Designing a nanobody against an Arenibacter lipocalin-like protein

Target, a lipocalin-like protein from Arenibacter (possibly one domain of it): MKETIILCLIFFHVGVFGQKVEPEVENEFIGSWSLVSITNIYENGNKVEPYGQNPDGLLIFDADGNYAIQILKKNRPLIASGNKNTSTAEENAAIVKGFNAHYGRYSVDPSTGIIAFNIVHASFPNWENKIQKRAFSCHNRVLTYKVTNTTQGDNAVIAEVVWKKRN

Starting nanobody: QVKLQESGGGLVQPGESLTLSCAVSVRLLFLKRLGWYRQAPGKQREMVASIFFGGRTEYLDSVKGRFTVSRDNTKNTVKLQMNSLKPEDTAIYYCNAQRLKDDELYDYWGQGTQVTVSS

Modelled complex:
Amino acid sequence: MKETIILCLIFFHVGVFGQKVEPEVENEFIGSWSLVSITNIYENGNKVEPYGQNPDGLLIFDADGNYAIQILKKNRPLIASGNKNTSTAEENAAIVKGFNAHYGRYSVDPSTGIIAFNIVHASFPNWENKIQKRAFSCHNRVLTYKVTNTTQGDNAVIAEVVWKKRN
Amino acid sequence: QVKLQESGGGLVQPGESLTLSCAVSVRLLFLKRLGWYRQAPGKQREMVASIFFGGRTEYLDSVKGRFTVSRDNTKNTVKLQMNSLKPEDTAIYYCNAQRLKDDELYDYWGQGTQVTVSS
């Protein structure tokens, strides 16, 4: 009695996944940018500045496809003790609310007018390891983009963020 | 929900001009892109002209220099000025708006307006 050997062919599907298509980095983006304004805009057209008037911030795009952003409210309180271990709850809350920083990878698609931030690390942890798409305009050394998932604007439709390129 | 209503289509002779207008139901600052598409009988819909929220424009090569897209943010309208019209410009013209919301891209379309250039 001959044993029948059933040969099972296992198809190994090698998925080409996890490869990020790096966009062409545009020269006009590369460099340092100073924050001009952040404005939350509501359905009725009302505007609120969640970081106050004349906020501080720095945005850097490098040639390797990295970005870093830091946005700070101008009038953040000092820690009265001078020691992070003895700050008050009110001081901590004000500092956290007055601060937004994140870094990661970026891509720009001029044909669609979208910049994508692949956020690796963020001061607001809910943004980590997510890709956010922002409609942008870049003209005459001014970069404007629109954020649809704001962290500090109840029921805001968008946050408009304006940067000016540094010399 | 974005609603779009076109007007200004009609029948014209070659070399004449038309202005299309589109009323938009939301503030234009919420939109990534506004524009005009056209579809001739038996053909695919094609982009004719676009304007991005920052003012950058794009045109179909065959209409460059003849057509101009513009917007009025106070009236919530977008317009297409069509000069030196040719029989091959005959089509239904559609207003289009794109909105980027929650990392998703949404397209909205008007019902269309007929432009006919006699041959």

The site consists mostly of target strands, notably residues 131–137 and 144–150, with a loop at 110–112 and a patch around Ile41 and Glu43. All three of the nanobody's binding loops (CDRs) reach it. Numbering is sequential along each chain, not by an antibody scheme. Every structure and binding effect here is computed rather than measured.

What does G54N/R56T do in CDR2? The design ranks far worse than the start, with no reliable placement on the target. Gly54 grazes the target's Ser137, and Arg56 hydrogen-bonds to the backbone of its Pro110. Threonine is probably too short for that bond, but either replacement could be responsible.

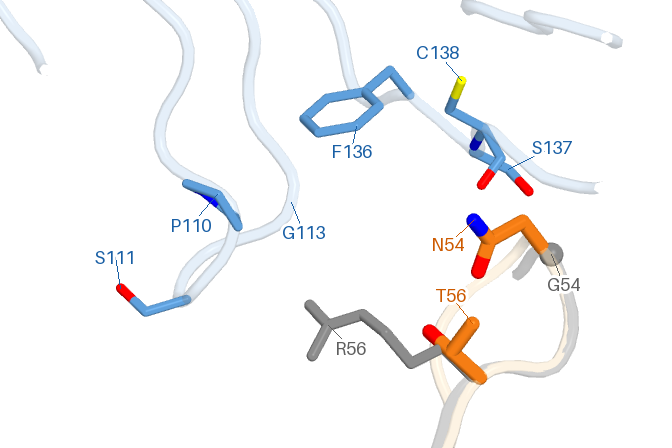
G54N/R56T laid onto the earlier pose near target Pro110 and Ser137, with old side chains gray, new ones orange and target residues blue. The close-ups each come from a single predicted structure, whose polar contacts are dashed; the text counts only contacts that most of the models share.

How does L29R/F30L fare in CDR1? It brings a large predicted loss and leaves the binding mode uncertain. Leu29 lies against the target's Ile41, while Phe30 covers its Ile41, Glu43, Val157 and Ile158. Leucine may fill that largely hydrophobic patch less well, and arginine may be repelled by the target's nearby Lys146.

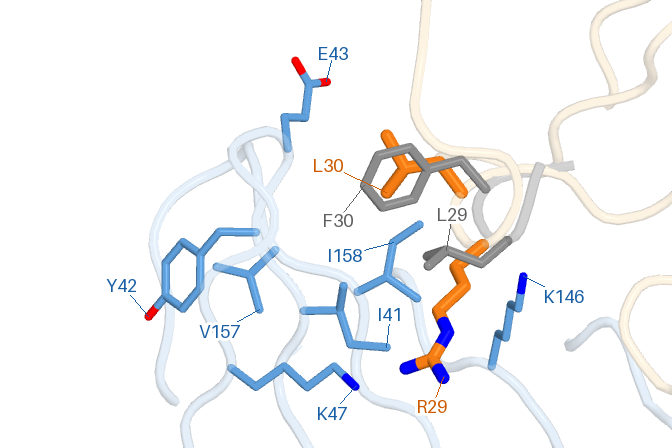
L29R/F30L with target Ile41, Glu43, Lys146, Val157 and Ile158.

And F52K/D103E? This ranks far worse, without a dependable pose. Phe52 rests on the target's Thr112 and Gly113, and Asp103 in CDR3 meets its Gln132 and hydrogen-bonds to its Lys133 backbone. Losing a flat ring or lengthening the acid could each disturb the fit.

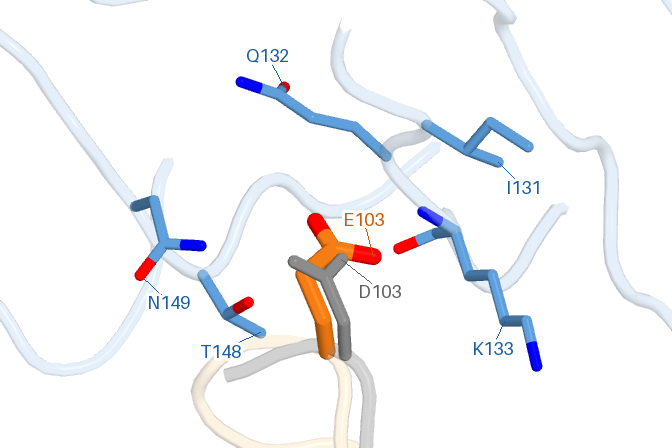
D103E laid onto the earlier pose beside target Gln132 and Lys133.

What happens with G54Q alone? The predicted loss is large, and the nanobody finds no convincing position. Since glycine only brushes the target's Ser137, its value probably lies in taking little room or letting CDR2 turn tightly.

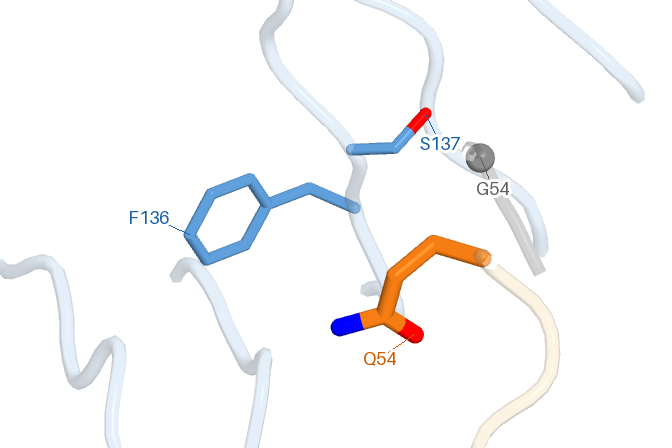
G54Q beside target Phe136 and Ser137.

How does L29E compare? It ranks better and becomes the best design so far. Glu29 keeps leucine's contact with the target's Ile41 and its backbone hydrogen bond to Lys146, while the nanobody's Arg27 loses a bond to the target's Asn44 backbone. These contacts do not explain the gain. An acid may suit the neighboring lysine, though no salt bridge appears.

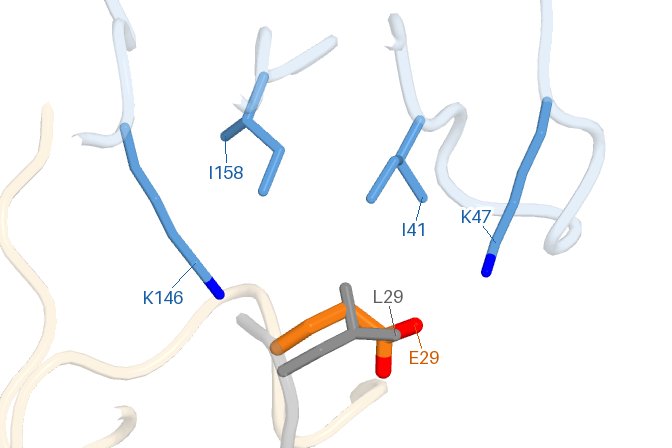
L29E among target Ile41, Lys47, Lys146 and Ile158.

With Glu29 in place, what does R56Q/D103Y do? The design ranks far worse. Gln56 hydrogen-bonds to the target's Ser137 instead of its Pro110 backbone. Tyr103 leans on the target's Gln132 and Lys133 but gives up aspartate's bond to the Lys133 backbone, and the nanobody's Arg27 now touches target Glu43. The new contacts apparently do not make up for the lost backbone bonds.

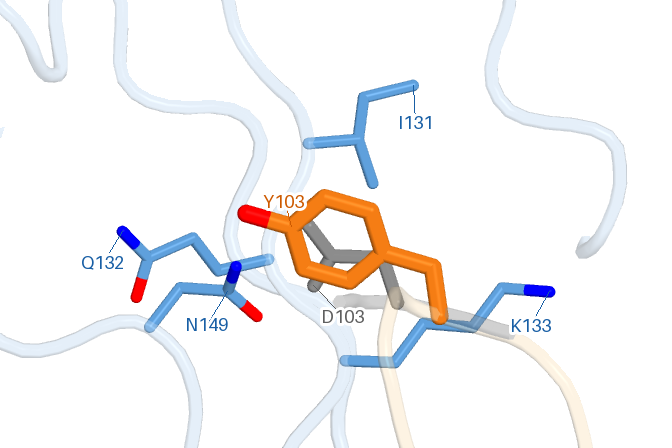
D103Y beside target Gln132 and Lys133.

What comes of F30R/F52L? A large predicted loss follows, with no trustworthy pose. Phe30 sits against the target's Ile41, Glu43 and Ile158, where a charge probably suits the isoleucines poorly. Phe52 only skims target Ser111 and Thr112 at this stage, but its replacement may also contribute.

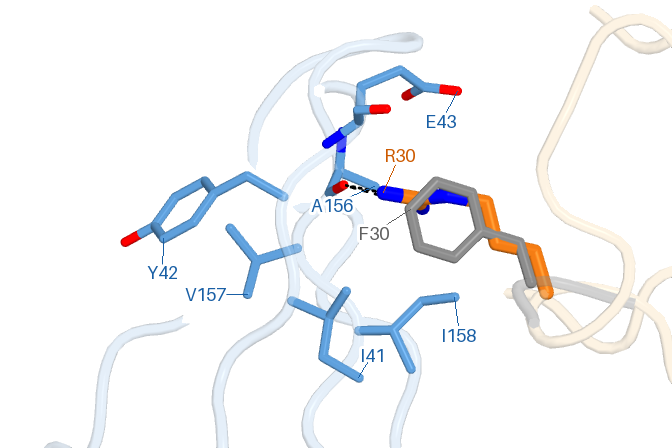
F30R with target Ile41, Glu43 and Ile158.

What about Q98L in CDR3? It ranks far worse, and the complex cannot be modelled with confidence. Gln98 makes no lasting contact with the target, so the contacts offer no explanation. Leucine may disturb the loop among its present neighbors.

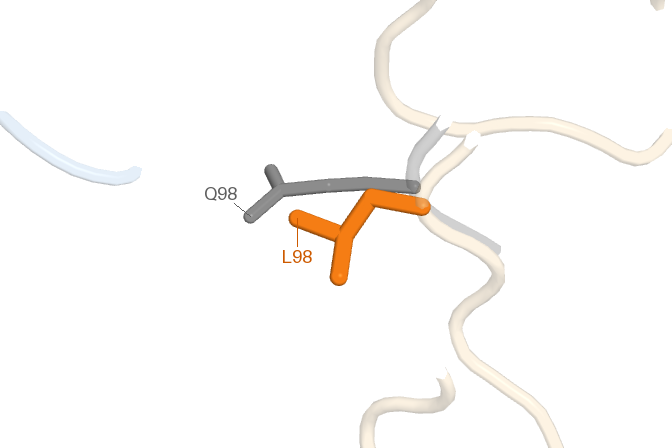
Q98L, with no target residue close enough to draw.

How does F53I/G54K turn out? The result is a large predicted loss and an unresolved pose. Phe53 spreads across the target's Ala135, Phe136, Ser137, Thr144 and Lys146, a surface isoleucine would probably cover less well. Lys54 also adds a side chain near Ser137, which might be enough to explain the loss.

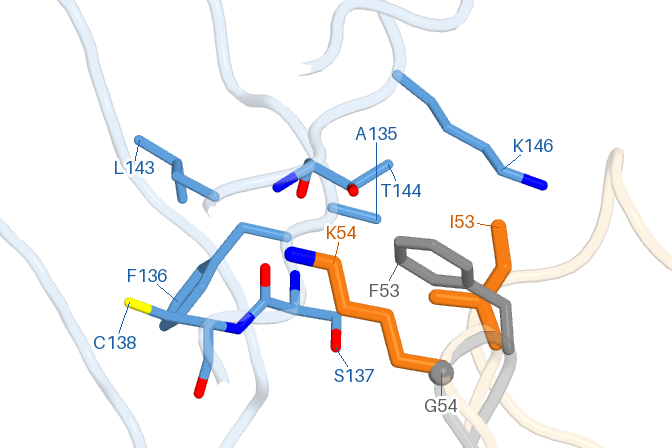
F53I/G54K laid onto the earlier pose near target Ala135, Phe136, Ser137, Thr144 and Lys146.

And G54F by itself? This ranks far worse, with no settled placement. An aromatic ring near the target's Ser137 does no better than the polar side chains, suggesting that the constraint at position 54 is space or backbone shape.

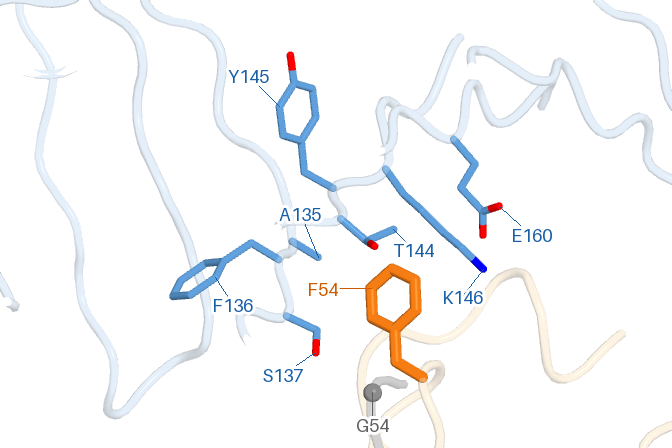
G54F near target Phe136, Ser137 and Thr144.

What does K101R change in CDR3? The design ranks about the same and is not kept. Lys101 grazes the target's Thr148, and arginine adds only a faint touch on its Asn155, while the nanobody's Phe30 picks up target Ala156. The charge is unchanged, and the new side chain forms no hydrogen bond to the target.

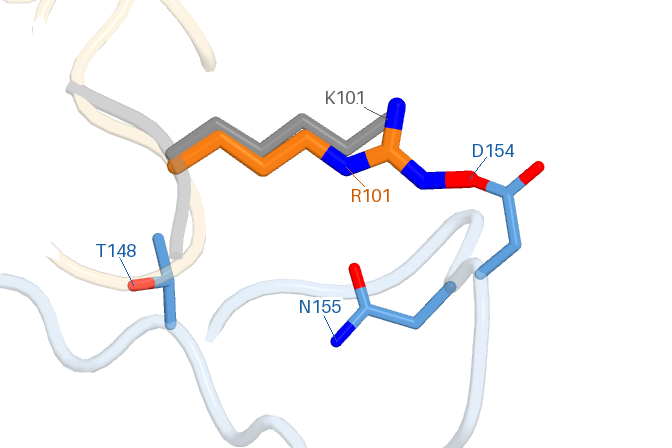
K101R near target Thr148, Asp154 and Asn155.

Where does F30V/L100Q land? It ranks far worse and loses any clear binding mode. Valine offers the target's Ile41 and Ile158 less surface than phenylalanine. Glutamine puts a polar group where Leu100 nestles against the target's Lys133, Arg134 and Ala135. Either could weaken the predicted packing.

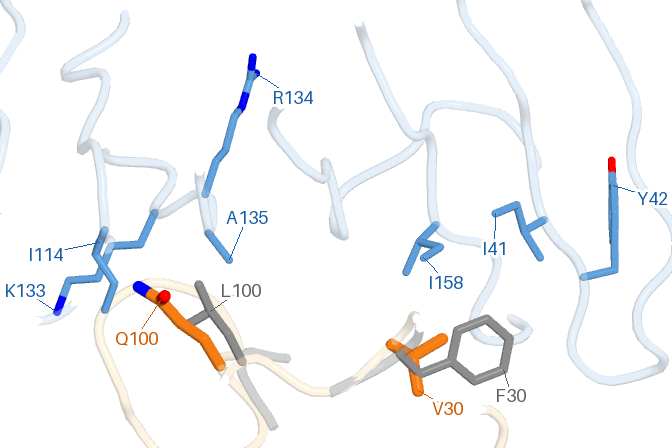
F30V/L100Q laid onto the earlier pose near target Ile41, Lys133, Arg134, Ala135 and Ile158.

What does R99L/K101R do? It gives a predicted gain and is now the best design so far. Position 99 trades a salt bridge with the target's Glu43 for leucine's contact with its Thr148. Arg101 now lies along Thr148 and hydrogen-bonds to the target's Thr150 and the backbone of its Asp154 and Asn155. The nanobody's Phe30 shifts from target Ile41 toward Thr148 and Ala156, and its Phe52 gains Gly113. Since K101R alone makes no difference, Leu99 may let the loop settle where arginine can bond, although R99L is not tested alone.

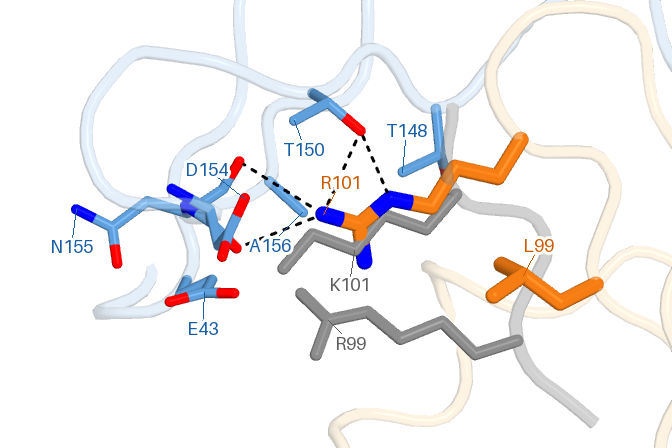
R99L/K101R with target Glu43, Thr148, Thr150, Asp154 and Asn155.

Building on that design, what does E58I do in CDR2? The ranking is essentially unchanged, and the replacement is dropped. Glu58 only brushes the target's Ser111 and isoleucine makes no lasting contact, so this position seems peripheral.

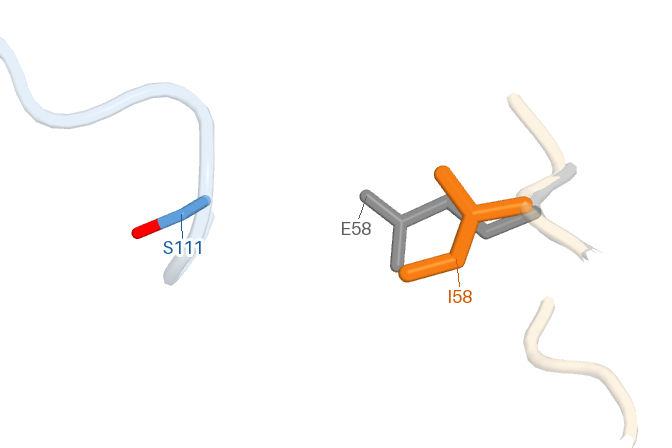
E58I near target Ser111.

How does L100F/L105P fare? The predicted loss is large, with no credible pose. Leu100 fits against the target's Lys133, Arg134, Ala135 and Val147, and its backbone hydrogen-bonds to that of Thr148. Phenylalanine may be too bulky there. Leu105 has no regular target contact, but proline could distort CDR3.

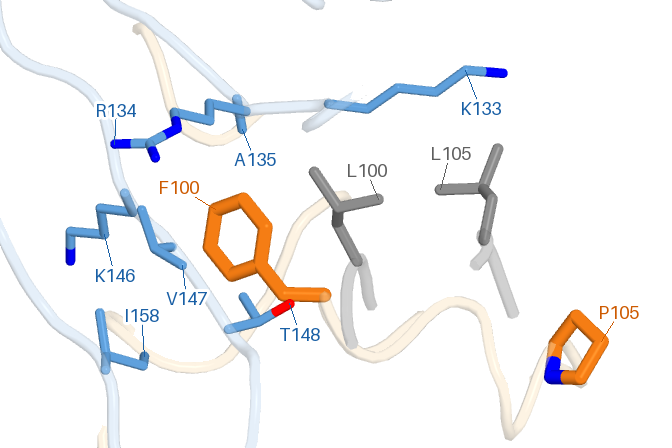
L100F/L105P near target Lys133, Arg134, Ala135, Val147 and Thr148.

What happens with K32A/Q98L? The design ranks better and is kept. Lys32 in CDR1 hydrogen-bonds to the target's Thr112 backbone and lies against its Ile114 and Ala135, all of which alanine merely grazes. Leu98 now rests on Thr112. The nanobody's Arg33 bonds to the target's Ser111 backbone, Phe52 gains Ser111 and Leu105 reaches Ile114, while Phe30 loses target Tyr42 and Val157 and Leu99 loses Thr148. Given the earlier loss with Q98L, shortening residue 32 may make room for leucine, though the intervening R99L/K101R could also matter.

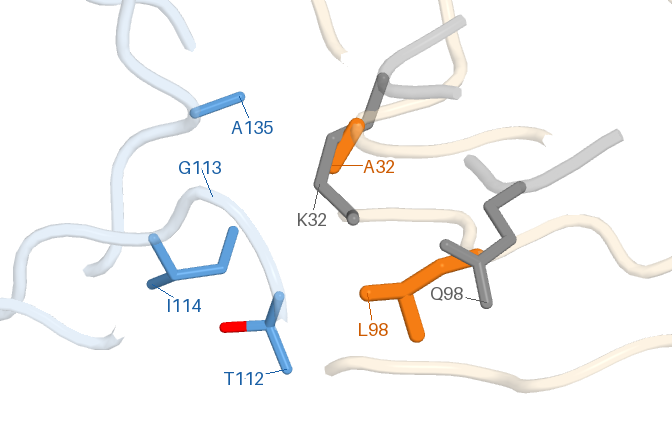
K32A/Q98L beside target Thr112, Gly113, Ile114 and Ala135.

The best design overall carries L29E/K32A/Q98L/R99L/K101R. It ranks far better than the start, and its predicted interface is confident.

Final nanobody: QVKLQESGGGLVQPGESLTLSCAVSVRLEFLARLGWYRQAPGKQREMVASIFFGGRTEYLDSVKGRFTVSRDNTKNTVKLQMNSLKPEDTAIYYCNALLLRDDELYDYWGQGTQVTVSS

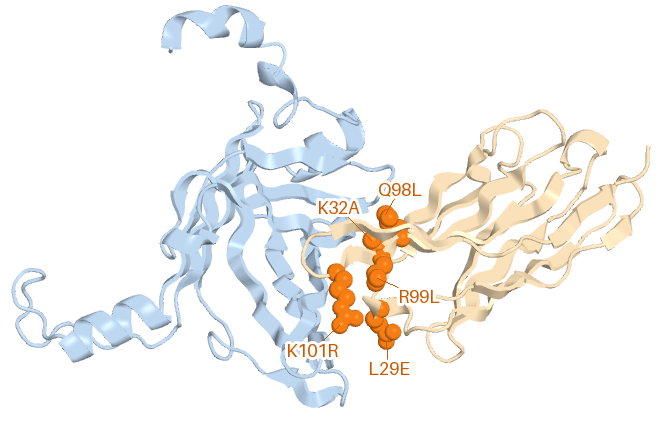
The final complex, with the target pale blue, the nanobody pale orange and side chains that differ from the start as orange spheres.

So what does this target want from a binder? The predictions favor hydrophobic side chains across its strands: Phe53 over target Ala135–Ser137, Leu100 against Lys133–Ala135 and Val147, and Phe30 against Thr148, Ala156 and Ile158. They favor polar groups around these: Glu29 near target Lys146, Arg101 and Asp102 bonding to Thr150, and Asp103 bonding to the Lys133 backbone and forming a salt bridge with Arg134. Along target residues 110–114, they favor Arg33 and Arg56 reaching the backbone, with Phe52, Leu98 and Leu105 covering the surface.

The predictions also favor keeping Gly54 and making replacements together: Leu99 with Arg101, and Ala32 with Leu98. They argue against a bulky side chain at 54 and against Q98L on its own. Replacing residue 30, 52, 53, 56, 100 or 103 also looks risky, although each of those predicted losses comes from a paired change.